Biochemist: How does a small helical protein get a grip on a surface where greasy side chains lie among arginines and histidines? Covering the former means displacing water that the latter would rather keep. The target is a bacterial tRNA-specific adenosine deaminase, and the binder is a 63-residue minibinder.

Target sequence: MVDSDTDRVFMTQALEEARIAYEEGNIPVGCVIVRDGEIIARAHNLRETTHDPTAHAEISALRIAGKALGSRGLDKVTVYVTLEPCPMCMSAIMLARAGRLVYGAADPKLGAVVSRWNFVNDPGLHHSIRVTSGTMEEECCEILERFFAERRDRGKQRDE

Starting binder: QSEFERMLEELRKLLAENLSEEEAEFFITMLKAYAEDAPDEKRKEIVARFHEIFSDYFAEMKQ

Predicted complex (target, then binder):
């Protein structure tokens, strides 16, 4: 079992990516991909909304990791992401044959690991990715809650 | 064209209605590579399952 201290080290780096997205005005989701104890890719969300999953941190990080590894494949990587992947991102993680997924905050509305869809136990998808949930959950939730609270406040303010 | 290829084309059209053509093709290319070693029945099952899931997902995002 990978201990929680190691997972917290890498999730902290994913949270740093999420903070960059926050500063850019984008939904604060970050992702790092690790192989053999080394970060081989890092990325963050590039859109203000969740309707374009190809702008999500996970897709960007997988593309970077694929280039970095070339023909070695992704079967021994661990994907760290601050928010439970949506169906598009979870599909990409599975199709890349990643060995392990670690995520922080659950997404009750769009989460595809277990929350809204359950890809890990779906008999039609035939994948055995190892999953750890809840790593640094409070910190991952807090940055998202802050982001959406600020957007509600801006939406309610008037010029007069 | 094979039934698998027809089912892939239907999935690509669904993705392209919600993503760019380039993004849809990227996903289809990954799916083809993933399914390359799978038996024909499993390949069709995976594609059908993704089509069902993405239909549901894109409908959810619009609501």
């Amino acid at each position: 079992m990978v201990d929680s201290d190691t997972d917290r080290v890498f999730m902290t780096q994913a949270l740093e990516e999420a903070r960059i997205a926050y500063e850019e005005g984008n939904i604060p989701v970050g992702c790092v991909i690790v192989r053999d104890g080394e970060i081989i890719a890092r990325a963050h969300n590039l859109r203000e909304t969740t309707h374009d999953p190809t702008a999500h941190a996970e897709i960007s990080a997988l593309r970077i990791a694929g280039k970095a590894l070339g023909s070695r494949g992704l079967d021994k990587v661990t994907v760290y992401v601050t928010l439970e992947p949506c169906p598009m991102c979870m599909s990409a993680i599975m199709l890349a044959r990643a060995g392990r997924l670690v995520y922080g905050a659950a997404d009750p509305k769009l989460g595809a690991v277990v929350s809204r869809w359950n890809f890990v136990n779906d008999p039609g998808l035939h994948h055995s990715i190892r999953v750890t949930s809840g790593t640094m959950e409070e910190e991952c939730c807090e940055i998202l809650e802050r982001f959406f609270a600020e957007r509600r406040d801006r939406g309610k303010q008037r010029d007069e | 064209q094979s039934e698998f290829e027809r089912m892939l084309e239907e999935l690509r059209k669904l993705l392209a209605e919600n993503l760019s053509e380039e993004e849809a093709e990227f996903f289809i290319t990954m799916l083809k590579a993933y399914a390359e070693d799978a038996p024909d029945e499993k390949r069709k099952e995976i594609v059908a399952r993704f089509h069902e899931i993405f239909s549901d997902y894109f409908a959810e995002m619009k609501q």

Structural biologist: Every structure and binding verdict here comes from computation rather than experiment. The starting binder mainly uses its second and third helices, which lie across target Pro87, Met88 and Leu95 and reach the loop carrying target Trp117 and Leu125.

Biochemist: That is our working design until a mutant beats it. Tag the binder mutant Y57V with M61N as predicted better, worse or tied.

Structural biologist: Worse, by a lot. Binder Tyr57, on helix 3, rests against target Cys86, Pro87, Leu110 and Trp117, whereas valine reaches only Pro87 and Trp117. Binder Met61 has only glancing contacts, which asparagine loses. The missing ring is the likelier cause, though the substitutions come together.

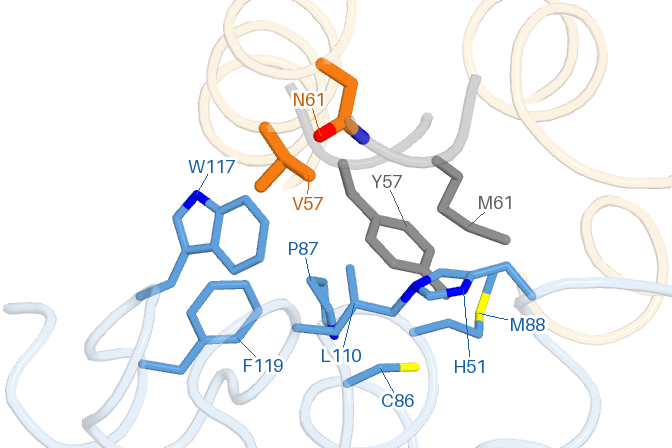
Y57V and M61N near target Cys86, Pro87, Leu110 and Trp117, with old side chains gray, new ones orange and target residues blue. Dashes in these pictures mark polar contacts in a single prediction; the description keeps to bonds found in a majority of the models.

Biochemist: Is the target predicted to be bound less tightly after Y34R and I53F?

Structural biologist: Yes, far less tightly. Binder Tyr34, on helix 2, lies against target Leu95 and Arg97, and binder Ile53, on helix 3, against target Pro87, Trp117 and Phe119. The mutant cannot be placed reliably, so repulsion between arginines and crowding by phenylalanine are only guesses.

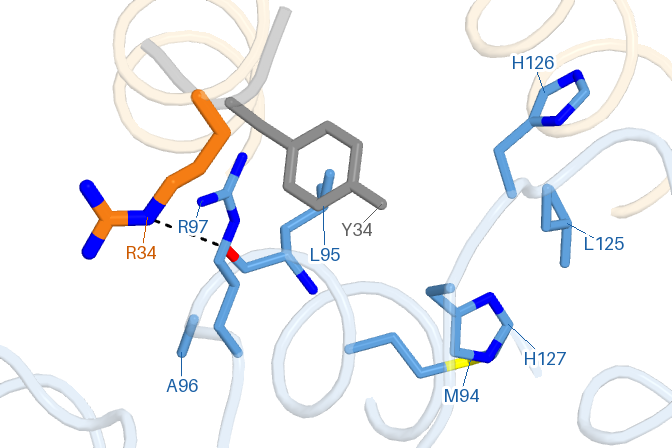
Y34R with target Leu95, Arg97 and His127.

Biochemist: Up, down or flat: where do K42E and R49N send predicted binding?

Structural biologist: Sharply down. On helix 3, binder Lys42 touches target His126, while binder Arg49 leans on target Leu125 and forms a salt bridge with target Asp122. No dependable complex emerges for the mutant. Short, neutral asparagine cannot supply that charge pairing, which may be the trouble.

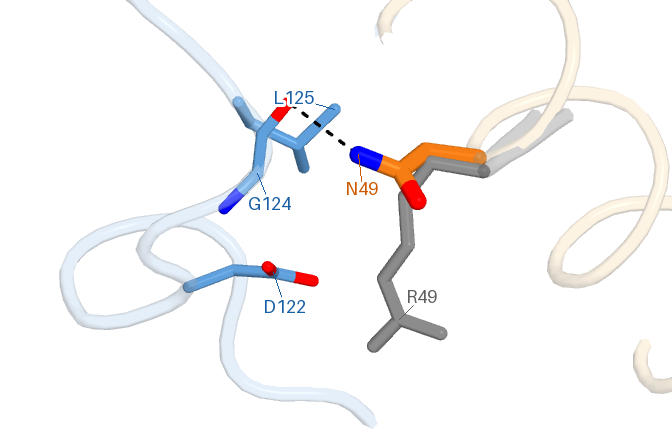
R49N with target Asp122, Gly124 and Leu125.

Biochemist: Better, worse or a tie in the predictions for I46N with F54T?

Structural biologist: Much worse. Also on helix 3, binder Ile46 merely grazes target Gly124, but binder Phe54 covers target Pro87 and Met88. The mutant's placement is uncertain; I suspect that threonine is too small and polar to cover that greasy pair.

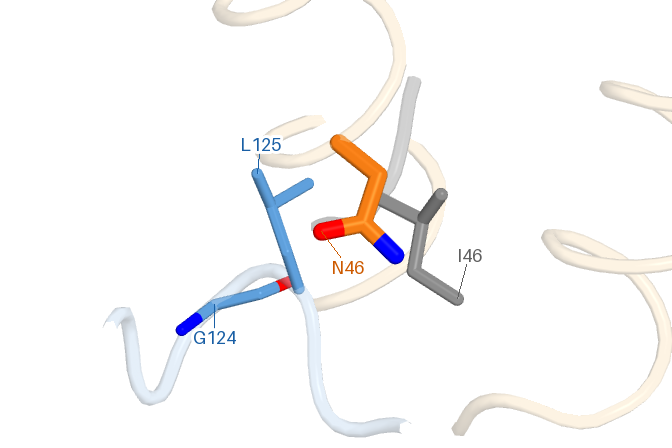
I46N with target Gly124 and Leu125.

Biochemist: Should we expect a looser hold after F26Y and A33D?

Structural biologist: No, a tighter one is predicted. On helix 2, binder Phe26 lies against target Arg63, and tyrosine keeps that contact while adding target Ile59. Binder position 33 has no consistent partner as either alanine or aspartate. Broader coverage by the ring plausibly helps, although its effect is not isolated. Both substitutions enter the working design.

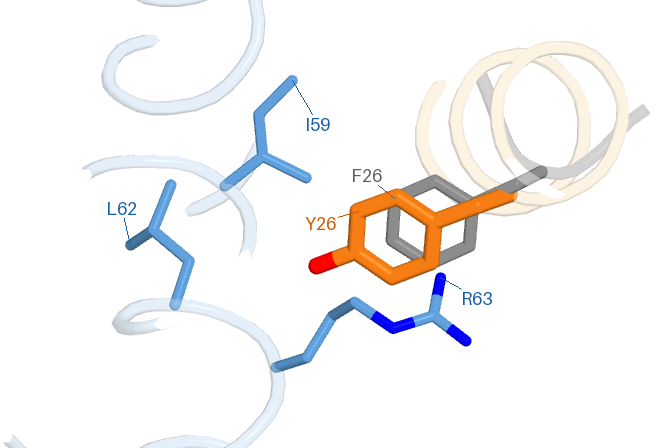
F26Y with target Ile59, Leu62 and Arg63.

Biochemist: Does computed binding go up, go down or stay flat with M30F and Y57M?

Structural biologist: Far down. Binder Met30, on helix 2, fits against target Ala92, Leu95 and Ala96, and binder Tyr57 spans the patch around target Pro87. There is no trustworthy structure afterward. A rigid ring might crowd the first site, and flexible methionine might cover the second poorly.

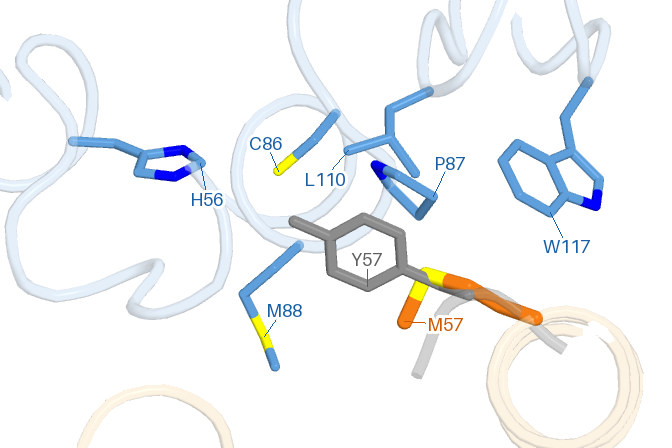
Y57M with target Cys86, Pro87, Met88, Leu110 and Trp117.

Biochemist: Which predicted tag goes on R49N with Y57F: better, worse or tie?

Structural biologist: Worse, by a wide margin. The binder gives up the arginine that pairs with target Asp122, along with the hydroxyl of its Tyr57, and the new contacts cannot be read with confidence. Since the ring survives and R49N appears in an earlier loss, I suspect the arginine, without clearing Y57F.

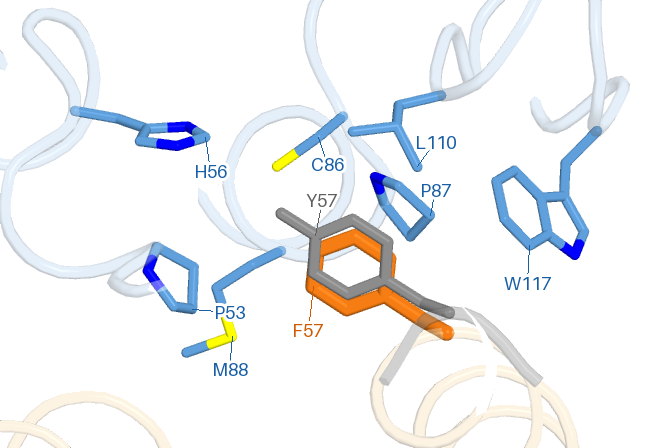
Y57F with target Cys86, Pro87, Leu110 and Trp117.

Biochemist: Do L19N and Y34S weaken the modelled binding?

Structural biologist: Yes, greatly. Binder Leu19, on helix 1, touches target Thr54 and Met88, and binder Tyr34 touches target Met94, Leu95 and Arg97. Neither polar replacement keeps a lasting contact. The binder also shifts, and its Glu23 loses a hydrogen bond to target Thr54. The original side chains may help hold it in register.

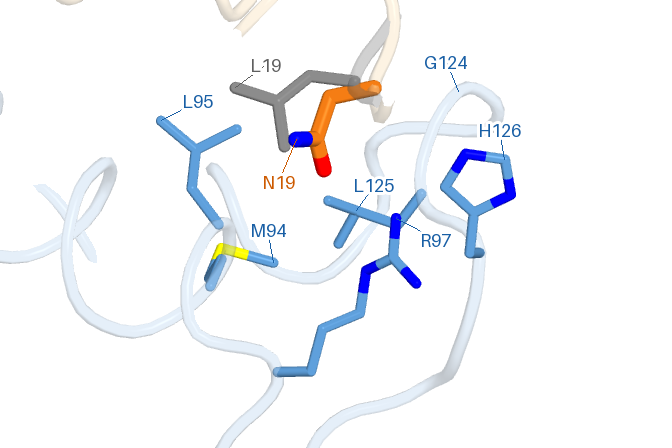
L19N, with the old binder laid onto the new pose and target Met94, Leu95 and Arg97 drawn.

Biochemist: Up, down or flat for predicted binding with L19D and F50Y?

Structural biologist: Down. Binder Asp19 only brushes target Met88, where leucine sits snugly. On helix 3, binder Tyr50 keeps phenylalanine's contacts with target Ser91, Leu95 and Leu125 but loses Met94. Both substitutions bring polar groups to largely nonpolar surroundings, so either could pay a price for shedding water.

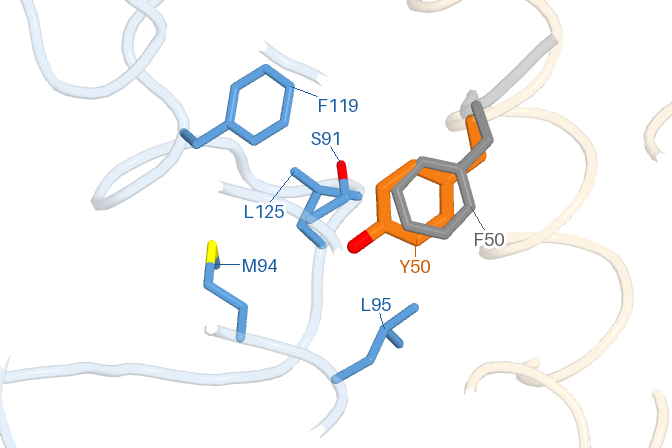
F50Y with target Ser91, Met94, Leu95 and Leu125.

Biochemist: Tag the prediction for Y26W with E60L: better, worse or tie.

Structural biologist: Better. Binder Trp26 retains target Ile59 and Arg63 and extends to Leu62 and Ala92. On helix 3, binder Glu60 loses its salt bridge to target Arg116, and the leucine only skims that area. Elsewhere, binder Asp37 gains a bridge to target Arg72. The larger ring seems the likeliest benefit, but the pair is judged together, and both join the working design.

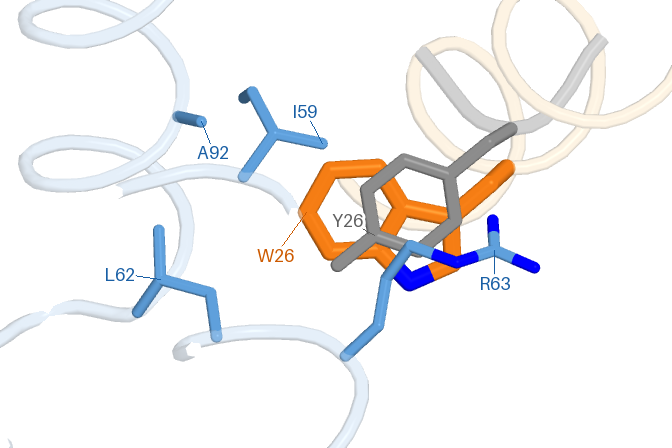
Y26W with target Ile59, Leu62, Arg63 and Ala92.

Biochemist: Is the target expected to be held less tightly after E45R and I46V?

Structural biologist: No, the predicted hold is about equal. Binder position 45, on helix 3, touches target Gly124 with either charge. Binder Ile46 now rests on target His126, while valine makes only faint contacts nearby. These positions appear tolerant, and the working design stays as it is.

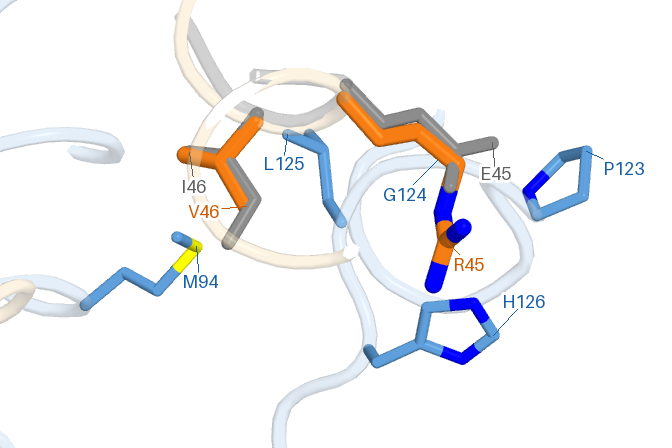
E45R and I46V with target Met94, Gly124, Leu125 and His126.

Biochemist: Which way does computed binding move with D37E and D56S, if at all?

Structural biologist: Down. In a binder loop, Asp37 pairs with target Arg72, but the longer glutamate switches to target Arg97. On helix 3, serine loses binder Asp56's light touch on target Trp117. Binder Ile53 also comes away from target Pro87. These modest rearrangements do not single out a cause.

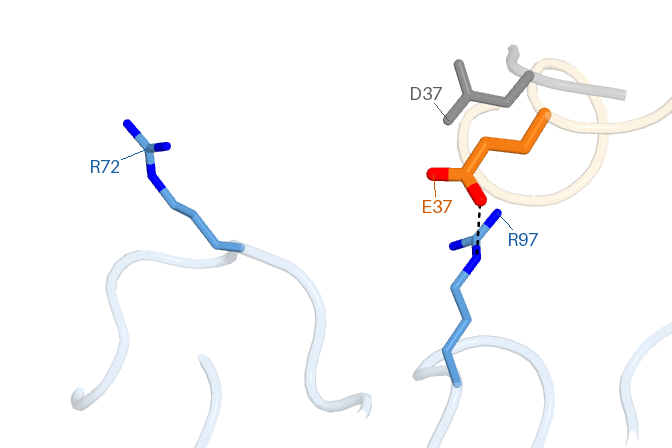
D37E with target Arg72 and Arg97.

Biochemist: Take E23M, F27L, M30L and K42E together. Predicted better, worse or tied?

Structural biologist: Better. On helix 2, binder position 23 trades glutamate's contact with target Thr54 for methionine's with target Ile59 and Met88. Binder Leu27 touches target Ala92, where phenylalanine reaches Met88, Ser91 and Leu95. Binder Leu30 keeps target Leu95 and exchanges Ala96 for Arg72 and Ala92, while binder Glu42 stays on target His126.

A better nonpolar fit along helix 2 is my inference, with no single substitution proven responsible. All four enter the working design. K42E is evidently tolerable here, which adds to the suspicion on its earlier companion, R49N.

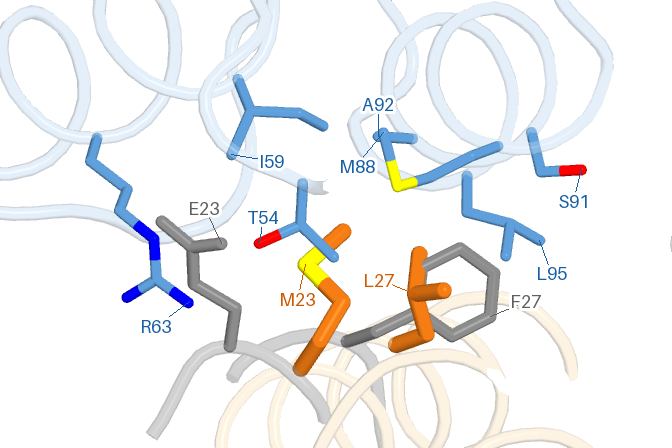
E23M and F27L with target Thr54, Ile59, Met88 and Ala92.

Biochemist: Does the predicted grip loosen with L27F, Y34W, E45Y and I53W?

Structural biologist: Yes, it loosens. Binder Tyr34 now makes hydrogen bonds with target Arg97, His127 and the backbone of His126, and tryptophan keeps none. Binder Trp53 gains target Asp122 but loses Pro87. Binder Phe27 and Tyr45 find new partners, yet binder Met23 leaves target Ile59 and Met88. The added bulk may disturb more than it contributes.

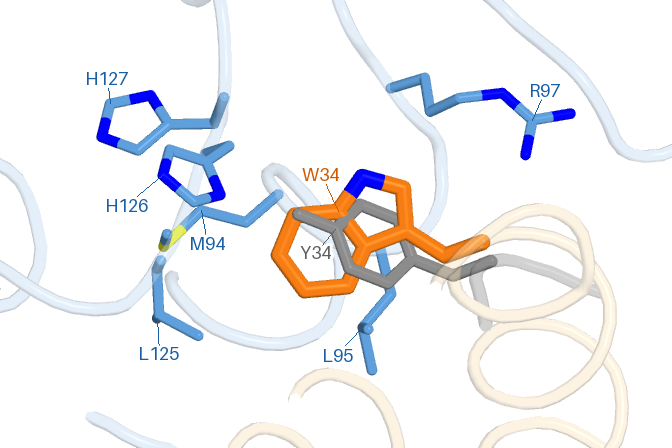
Y34W with target Leu95, Arg97, His126 and His127.

Biochemist: Up, down or flat in the predictions for I46F, R49I, F50Y and L60T?

Structural biologist: Steeply down. Binder Ile46, Arg49 and Phe50 gather around target Leu125, and binder Leu60 rests on target Trp117. The mutant has no convincing placement. Losing the bridge to target Asp122 and adding a hydroxyl at binder position 50 both echo earlier losses, but the blame cannot be divided.

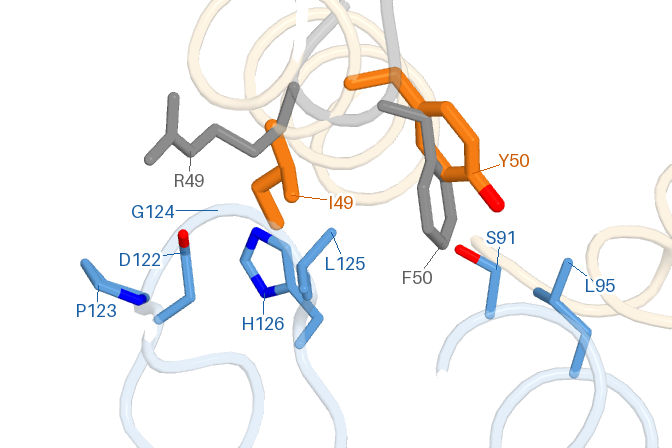
F50Y and R49I, with the mutant laid onto the earlier design's pose, beside target Ser91, Leu95, Asp122 and Leu125.

Biochemist: How would you tag T29G with Y57W: better, worse or tie?

Structural biologist: A predicted tie, so neither is kept. Binder Thr29, on helix 2, contacts target Arg72, which glycine hardly reaches. Binder Trp57 preserves tyrosine's contacts with target Cys86, Pro87 and Trp117, swapping Leu110 for Met88. Another broad aromatic ring apparently can serve here.

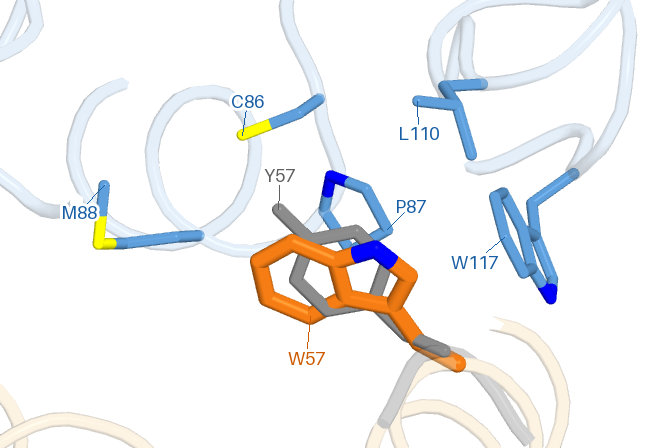
Y57W with target Cys86, Pro87, Met88, Leu110 and Trp117.

Biochemist: Is binding computed to be weaker after I53E and Y57R?

Structural biologist: Yes, much weaker. Binder Ile53 and Tyr57 jointly cover target Pro87 and Trp117, and no reliable arrangement is found once they are replaced. Burying charges against that nonpolar surface is probably too costly, even if they could pair with each other.

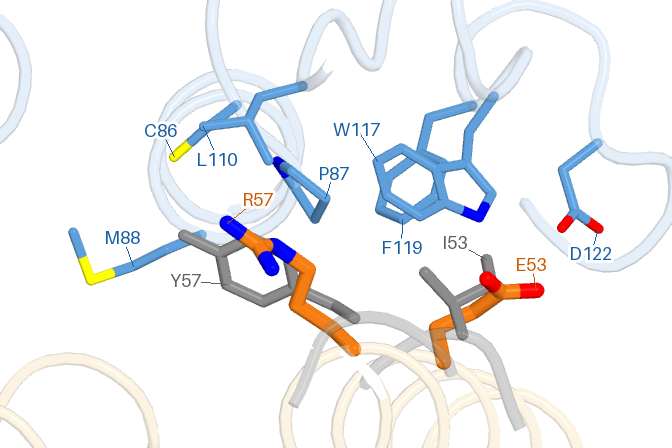
Y57R and I53E with target Pro87, Leu110, Trp117 and Phe119.

Biochemist: Up, down or flat for modelled binding with E22D, L31I, E42Q and I46Q?

Structural biologist: Flat, and the working design is unchanged. On helix 2, binder Asp22 maintains the salt bridge to target Arg63, and binder Ile31 stays on target Leu95. Binder Gln42 still meets target His126. Binder Gln46 loses that histidine but adds a hydrogen bond to the backbone of target Leu125. Tolerance of a polar residue here hints that F54T matters more than I46N in their shared loss.

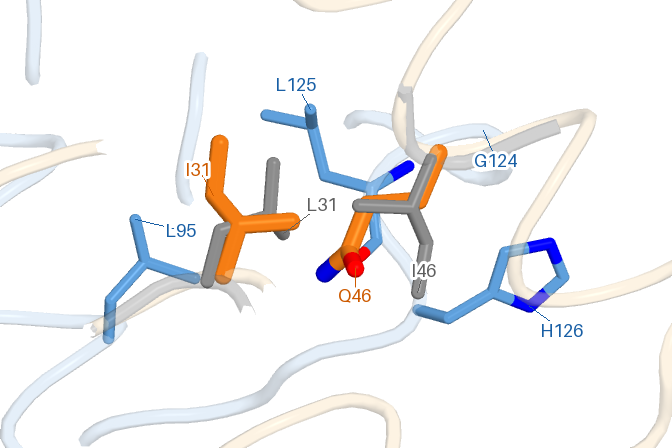
I46Q and L31I with target Leu95, Gly124, Leu125 and His126.

Biochemist: Better, worse or tie for the prediction on E22D with T29G?

Structural biologist: Tie, and neither is adopted. Either acid at binder position 22 pairs with target Arg63, and glycine again gives up most of binder Thr29's contact with target Arg72. That contact seems to contribute little.

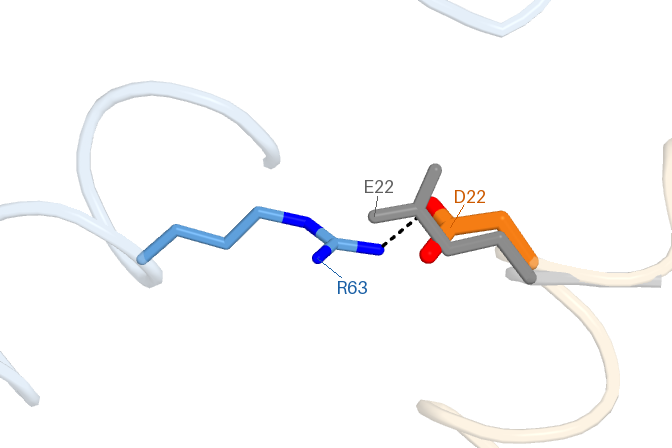
E22D with target Arg63.

Biochemist: Which design comes out best overall?

Structural biologist: The working design, carrying E23M, F26W, F27L, M30L, A33D, K42E and E60L relative to the start. It is predicted to bind far better than the starting binder, and its interface is modelled with confidence.

Final binder: QSEFERMLEELRKLLAENLSEEMAEWLITLLKDYAEDAPDEERKEIVARFHEIFSDYFALMKQ

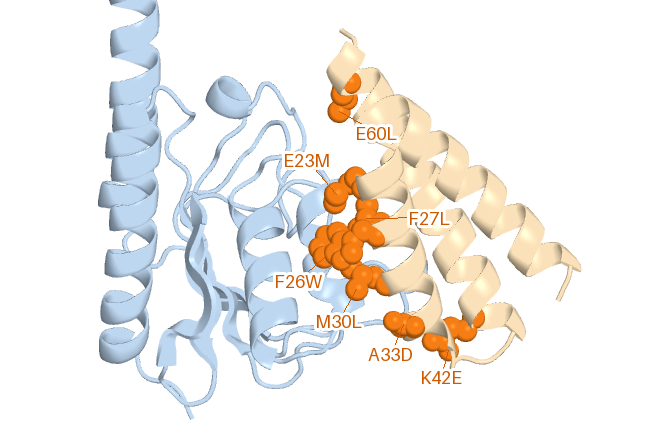
The whole final complex, with the target pale blue, the binder pale orange and side chains that differ from the start as orange spheres.

Biochemist: So what does this target want from a binder?

Structural biologist: The predictions favor a fitted nonpolar center with polar partners around it. On helix 2, that means a broad ring at binder position 26 against target Ile59, Leu62 and Arg63, methionine at 23 reaching target Met88, and leucines at 27 and 30 over target Ala92. Binder Tyr34 combines packing on target Leu95 with hydrogen bonds to the neighboring loops, and binder Leu19 helps cover target Met88 from helix 1.

On helix 3, they favor binder Phe50, Ile53 and Phe54, plus tyrosine or tryptophan at 57, across target Pro87, Trp117, Phe119 and Leu125. Around that center, binder Arg49 pairs with target Asp122, and binder acids at 22, 33 and 56 meet target Arg63, Arg72 and Arg116, respectively. Binder positions 29, 42, 45 and 46 allow some variety.

Because the substitutions always come in groups, the warnings for individual positions are inferences. The predictions argue against small polar or charged replacements at binder positions 19, 34, 53, 54 and 57, against a bulky ring at 53 or a hydroxyl at 50, and against giving up the arginine at 49.